Changing a minibinder against a CARD domain-containing protein

The target is a CARD domain-containing protein from Characiphysae, or possibly one domain of it: MVSVLLLKYLEELGKKEMDKFKWFLGVTFVDKYRVELIQRVRLVDPIADDLKPLIGDEKYANIRSSRTSQDKMRVLYSFLSGGATIKEKFYESLLKNELYLVKDLAG

The starting minibinder is: SINSKKFIKEVVNQMKADIESKVQKEIGKGVTKDDAKVAIRYLDGIIQANADKDDVDSIGLIEMTKIMKAEFEKVL

Co-folded model of the target and the binder:
């Protein structure tokens, strides 16, 4: 006998686990590809713009004032130890600004 | 191809034990073999509906759904 409650549970579990998957995906991606992202991301200023509400004016200015894209990325990464929320926003910004790079690295 | 899916499977593997625990707890509430068969058919439907998609979310969904299905298969 099929329980309607069991199938409803599985539907809800699937939704909750998909939300967690998206969170783990972003965090795992930015941690795993640190070296490649530092070397290859070119549009760092637009990414910094997206992060500004989370990192604040001082950290934002430190990114913007760095001379090379590599140095900007190193500064940006120094702020990611602040937690998973910043990493998720950074991943979202990478998808927005550097989509082909994200696809090349993740497949 | 195989390298493109490796990252997604790595991410899902971080979730595997928690998914297994949740499904095992639900099965422990009294899921019968007939209930398990229906659950498996439902989960196979999800897998089949996404089988020809190659986006990250669809691949992740399939991998997580396979983990759930495997727990119900143990009931059979």
């Amino acid at each position: 006998m099929v329980s309607v409650l069991l199938l409803k549970y599985l539907e809800e579990l699937g939704k909750k686990e998909m939300d967690k998957f998206k969170w783990f995906l972003g965090v795992t991606f930015v941690d795993k590809y640190r070296v490649e992202l530092i070397q290859r991301v070119r549009l760092v200023d637009p990414i910094a713009d997206d992060l500004k509400p989370l990192i604040g004016d001082e950290k934002y200015a430190n990114i913007r004032s760095s001379r090379t894209s590599q140095d900007k990325m190193r500064v940006l990464y120094s702020f990611l130890s602040g937690g998973a929320t910043i990493k998720e926003k950074f991943y979202e910004s990478l998808l927005k600004n550097e989509l082909y790079l994200v696809k090349d690295l993740a497949g | 191809s195989i390298n493109s899916k490796k990252f997604i499977k790595e991410v899902v593997n971080q979730m595997k034990a928690d998914i297994e625990s949740k499904v095992q707890k639900e099965i422990g509430k009294g899921v019968t073999k007939d209930d398990a068969k229906v659950a498996i058919r439902y989960l196979d439907g999800i897998i089949q509906a996404n089988a020809d998609k190659d986006d990250v979310d669809s691949i992740g969904l399939i991998e997580m759904t396979k983990i759930m299905k495997a727990e119900f298969e143990k009931v059979l």

All structures and binding outcomes here are computed predictions, and none comes from an assay.

The first variant is I46V+I62V, which shortens isoleucines in the binder's second and third helices. Neither touches the target steadily. The pair is predicted to be a wash. The valines make no steady contact either, which probably explains the result. The starting design remains the template, the best design so far, on which each variant is built until one outperforms it.

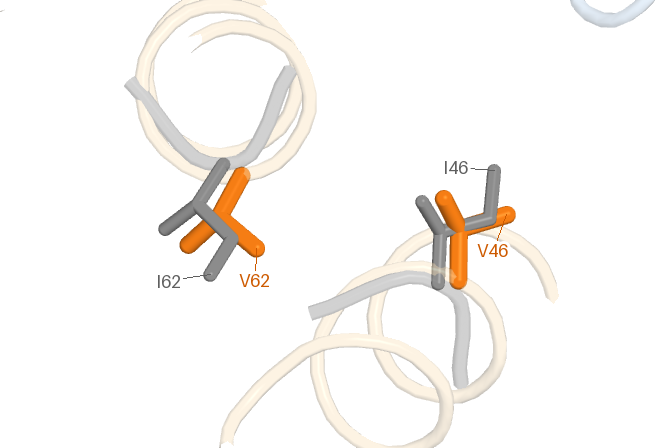
I46V+I62V has no target residue close enough to draw; close-ups show old side chains in gray, new ones in orange and target residues in blue. Only one of the repeated predictions is pictured each time, with dashes for its possible hydrogen bonds; some don't hold up in repeat predictions, and the text doesn't count them.

I2V+A70K changes the binder's opening loop and third helix, again at residues without steady target contacts. This variant is predicted to bind more avidly than the template. Binder V2 now rests against target L99, V102 and K103, while binder N3 and S4 gain hydrogen bonds to target Y91 and the A106 backbone, respectively. K70 makes no steady contact, so a better-seated loop is a plausible reason, though neither change is tested alone. Both carry forward.

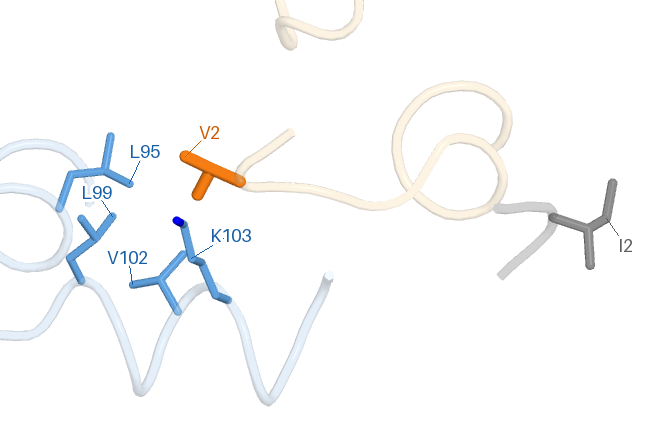
I2V, with the old binder laid onto the new pose, near target L95, L99, V102 and K103.

In S4W+F72R, the original serine hydrogen-bonds to target A106 and touches G107, and the phenylalanine lies against target L6 and L10. Predicted binding strength is lower than for the template. W4 touches target A106 without the hydrogen bonds, other loop contacts disappear, and R72 only grazes the target. Loosening the loop and placing a charge beside leucines could both contribute.

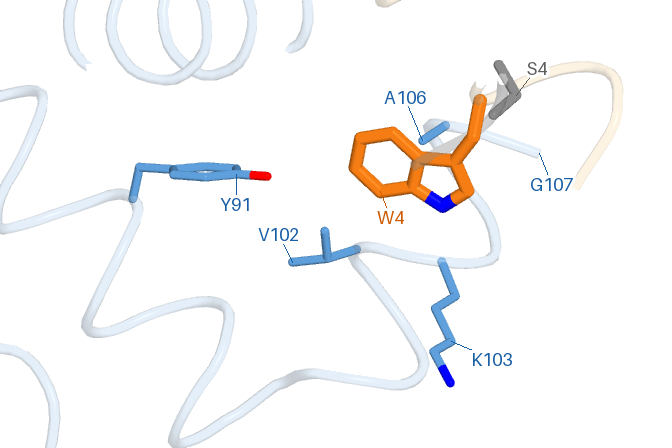
S4W beside target Y91, V102, K103, A106 and G107.

N3F+M64I replaces the asparagine bonded to target Y91 and a third-helix methionine touching target E17, M18 and F21. Predicted affinity goes up. F3 nestles among target L25, F29, Y91, V102 and A106, while I64 keeps the methionine's partners. Burying an aromatic ring in this hydrophobic patch probably outweighs the lost hydrogen bond, although I64 may contribute. Both changes enter the template.

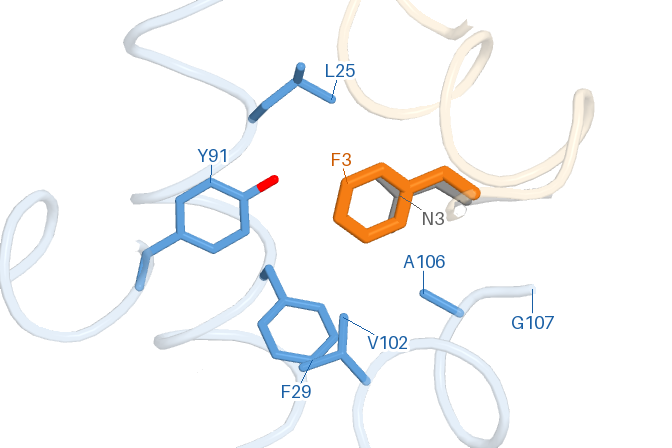
N3F among target L25, F29, Y91, V102 and A106.

F7R+K22Y alters the first helix. Binder F7 contacts target L25, T28, F29, Y33 and A106, while binder K22 meets target Y9 and L13 and forms a salt bridge with E17. The pair is predicted to be a large setback. R7 hydrogen-bonds to target T28 but gives up the ring's packing and brings a positive charge near target K32, a likely penalty. Y22 trades the salt bridge for a hydrogen bond to target K20.

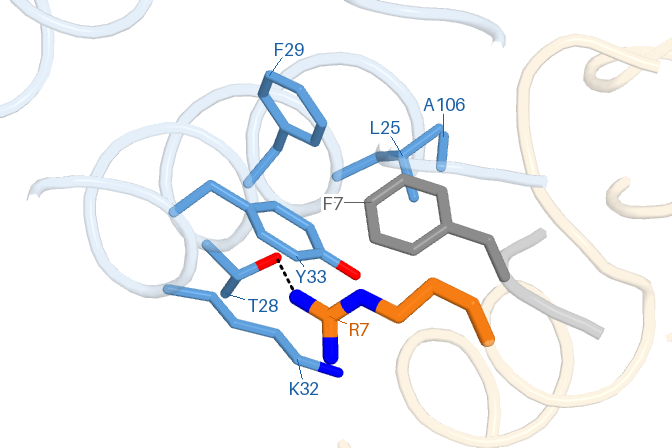
F7R beside target L25, T28, F29, K32 and Y33.

V2S+F72Y adds hydroxyl groups where binder V2 touches target L99 and K103 and binder F72 touches target L6 and L10. The variant is expected to bind less avidly than the template. S2 loses target L99, while Y72 keeps both leucines. Binder V31 and D35 also let go of target L6 and S3. Reduced hydrophobic contact may be responsible.

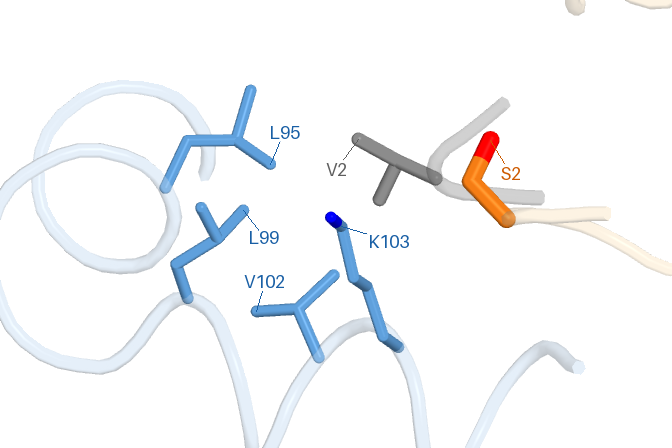
V2S near target L95, L99, V102 and K103.

K22L+D57K changes two salt-bridging residues: binder K22 pairs with target E17, and binder D57, in the third helix, with target K22. Modelled binding strength is level with the template. Both bridges vanish, and K57 sits near the target's lysine, though L22 still touches target Y9 and L13. The bridges may contribute little, as is common when water competes for charged groups.

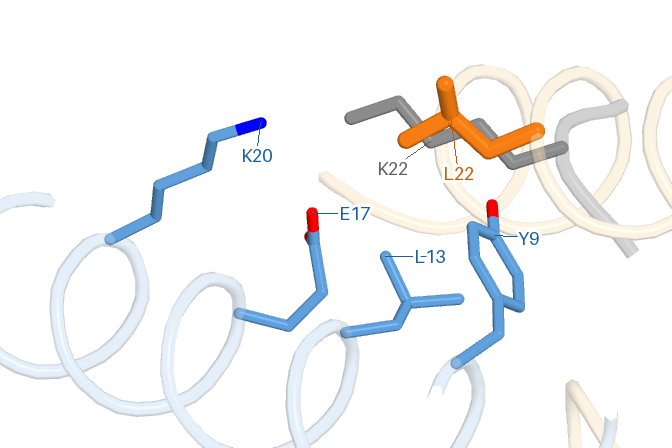
Binder K22L beside target Y9, L13, E17 and K20.

In M15G+Y42H, the first-helix methionine spans target E17, K20, F21 and F24, and the second-helix tyrosine covers target L7 and L10. Predicted affinity stays flat. G15 has no steady contact, and H42 keeps only target L7. The contacts do not explain why so much packing is dispensable.

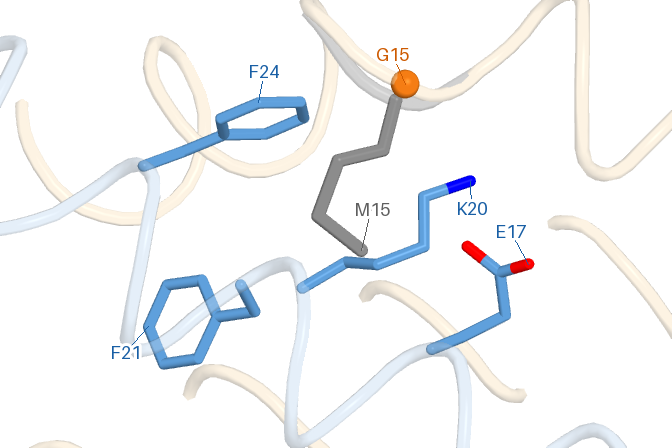
M15G facing target E17, K20, F21 and F24.

V12E+E26A changes first-helix residues that touch target F21 and Y9, respectively. The prediction is a setback. Both contacts persist, and binder D18 now pairs with target K20 while approaching the like-charged E17. One possible cost is that E12 holds a carboxylate against a nonpolar ring, though shortening E26 could also matter.

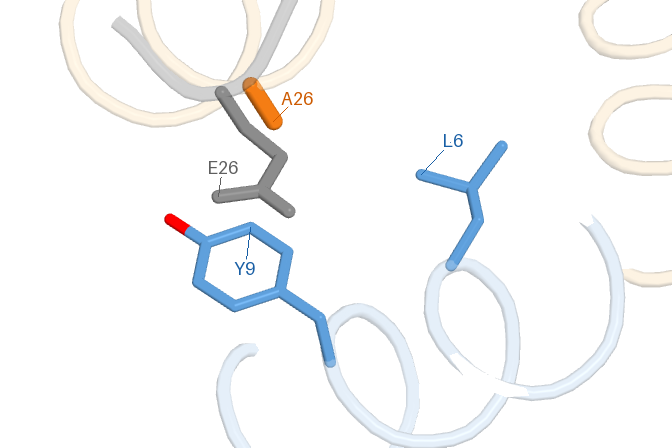
E26A near target L6 and Y9.

E10L+M15F replaces the first-helix glutamate salt-bridged to target K32 and the methionine lying across target E17, K20, F21 and F24. This variant is expected to bind about as well as the template. L10 touches the lysine without a bridge, and F15 keeps the methionine's partners. With glycine also tolerated, binder position 15 appears permissive.

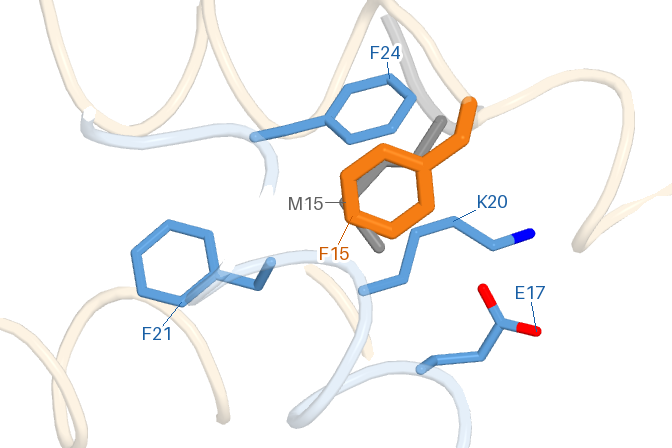
M15F facing target E17, K20, F21 and F24.

V11I+V38I enlarges two binder valines. V11, in the first helix, sits among target F21, F24, L25 and T28, and V38, in the second, touches target L7. Computed binding strength is lower than for the template. Both isoleucines keep those partners, and I38 adds target S3, but binder E10 and Q14 lose their polar links to target K32 and T28. Extra bulk at position 11 may nudge the helix out of place.

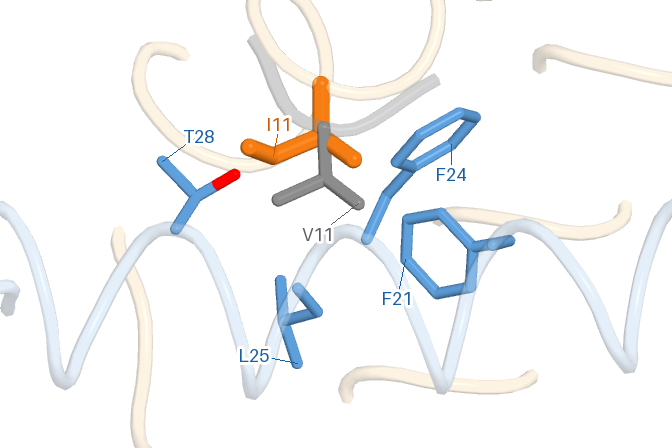
V11I among target F21, F24, L25 and T28.

V2H+V11L changes the loop valine touching target L99 and K103, along with that same first-helix valine. Predicted affinity drops sharply. H2 gains a backbone hydrogen bond to target G107 but loses L99, and binder F3 and S4 shed contacts too. L11 keeps the valine's partners. A disturbed loop and crowding at position 11 would each fit the earlier variants, but their effects cannot be separated.

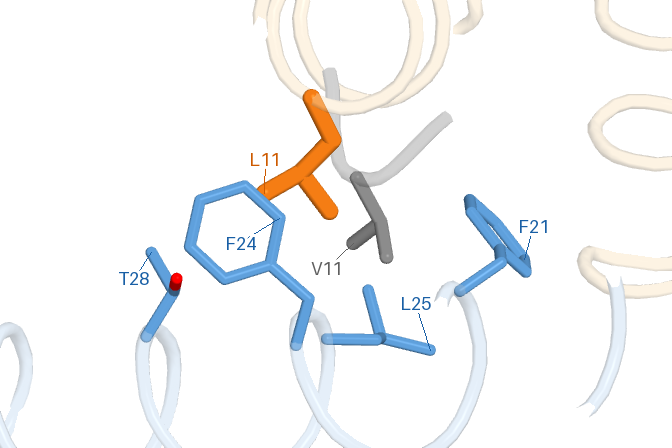
V11L among target F21, F24, L25 and T28.

D35S+A39I alters the second helix, where D35 hydrogen-bonds to target S3 and A39 just reaches target L6, L7 and L10. The modelled result is a wash. S35 touches target V2, and I39 fits against target V2, L6 and L10, but binder V31 and V38 lose their leucine contacts. Gains and losses may cancel.

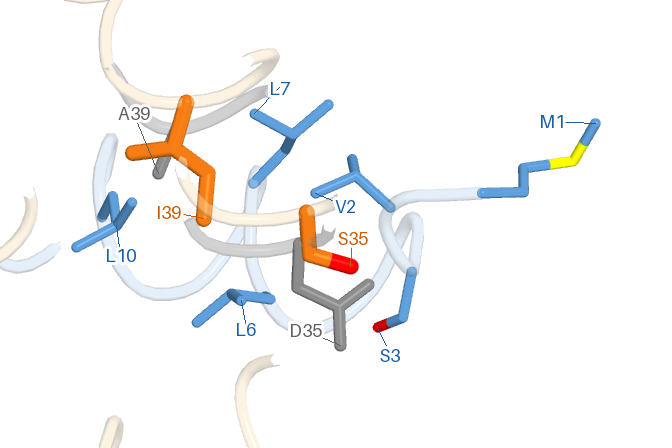
D35S+A39I beside target V2, S3, L6, L7 and L10.

In V12W+L61I, the valine touches target F21 and the third-helix leucine touches target M18. The variant is predicted to bind far less avidly than the template. W12 reaches target E17, M18 and F21, and I61 keeps M18, but binder V56 and I64 lose target L25 and F21. The bulky tryptophan may wedge the third helix away even as it makes contacts of its own.

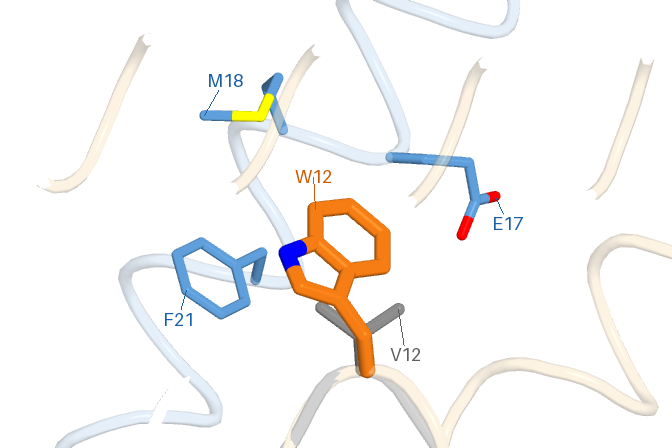
V12W against target E17, M18 and F21.

F7I+E10T replaces the ring contacting target L25, T28, F29, Y33 and A106, and the glutamate paired with target K32. Predicted binding strength is far below the template's. I7 misses target Y33 and A106, T10 makes no steady contact, and binder F3 loses target L25 and F29. Since the bridge is expendable in E10L+M15F, losing the ring is the likelier cause.

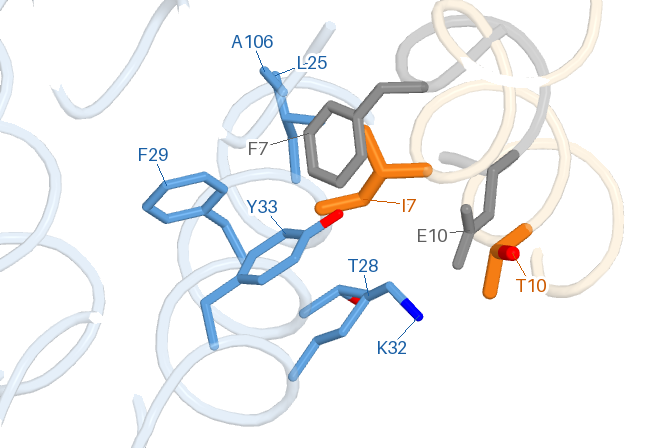
F7I+E10T beside target L25, T28, F29, K32, Y33 and A106.

S4D+G60A changes the serine bonded to target A106 and a third-helix glycine that skims target M18 and F21. Computed affinity goes down. D4 keeps the bond between backbones but loses the side-chain one. A60 presses on target M18 and F21, while binder V56 and I64 lose contacts. The missing hydrogen bond or crowding by the added methyl could be responsible.

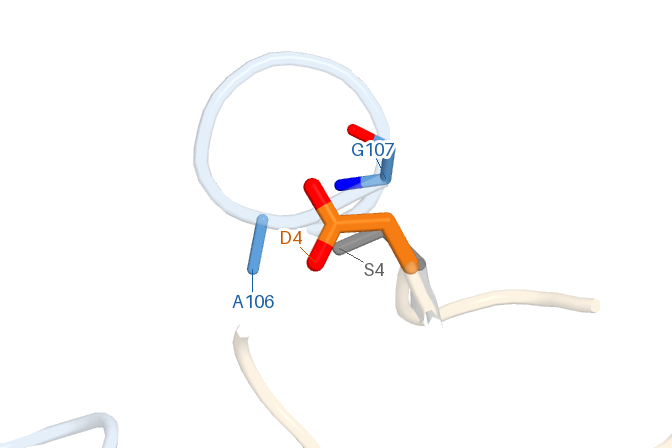
S4D beside target A106 and G107.

A39M+F72H replaces the alanine that brushes target L6, L7 and L10 and the phenylalanine resting on L6 and L10. The pair is predicted to make little difference. M39 engages all these leucines, while H72 keeps only target L10 and binder V38 loses target L7. New packing may offset what is lost.

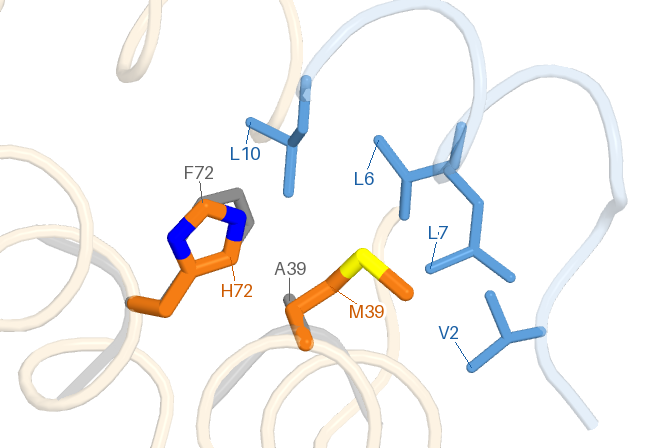
A39M+F72H near target V2, L6, L7 and L10.

I64M+F72M puts methionines where binder I64 touches target E17, M18 and F21 and binder F72 touches target L6 and L10. The variant is expected to bind about as well as the template. Both methionines keep those partners, suggesting that a flexible hydrophobic chain suffices. Restoring M64 without evident cost also hints that N3F drives the earlier gain.

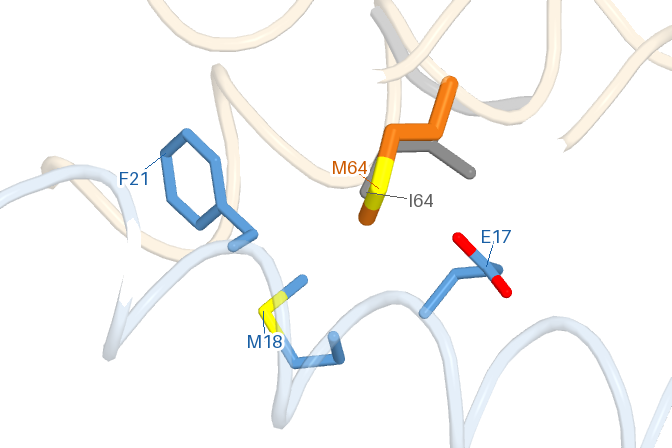
I64M against target E17, M18 and F21.

L61I+M68I changes third-helix residues touching target M18 and L13, respectively. Modelled binding strength is level with the template. Both contacts survive, as might be expected of conservative swaps. Tolerance of L61I here points to V12W as the likelier problem in V12W+L61I.

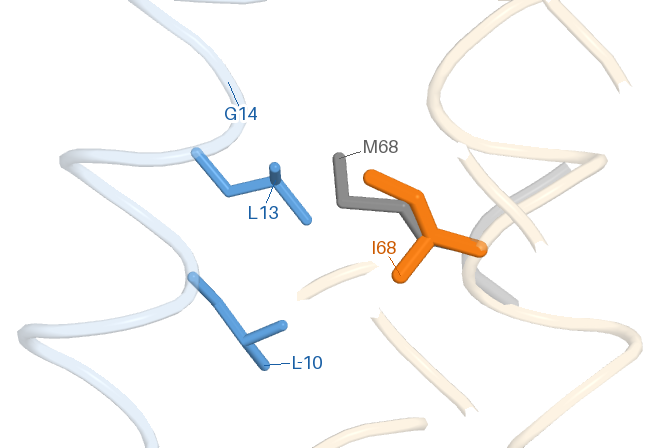
M68I near target L10, L13 and G14.

The best design overall carries I2V+N3F+M64I+A70K. It is predicted to bind far better than the starting design, with a confidently modelled interface: SVFSKKFIKEVVNQMKADIESKVQKEIGKGVTKDDAKVAIRYLDGIIQANADKDDVDSIGLIEITKIMKKEFEKVL

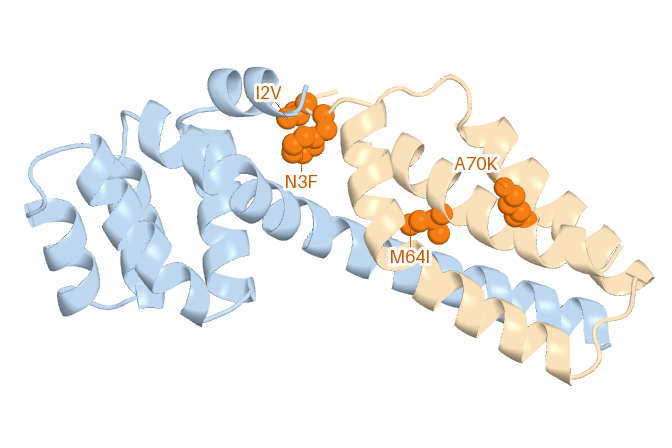
The final complex, with the target in pale blue, the binder in pale orange and side chains that differ from the start as orange spheres.

The predictions favor a binder that seats its opening loop and first helix on the target's hydrophobic surface. In the loop, that means valine at position 2 against target L99, phenylalanine at 3 among target L25, F29, Y91 and V102, and serine at 4 to hydrogen-bond with the target's A106 backbone. In the helix, it means an aromatic ring at 7 near target F29 and Y33, and compact valines at 11 and 12 around target F21. Because every variant pairs two changes, these assignments remain inferences.

The predictions leave more freedom at binder positions 15, 39 and 42, accept similar hydrophobic side chains at 61, 64 and 68 and methionine at 72, and depend little on the salt bridges from 10, 22 and 57. They disfavor variants with polar residues at binder position 2, bulk or charge at 4 or 12, larger side chains at 11, or no ring at 7.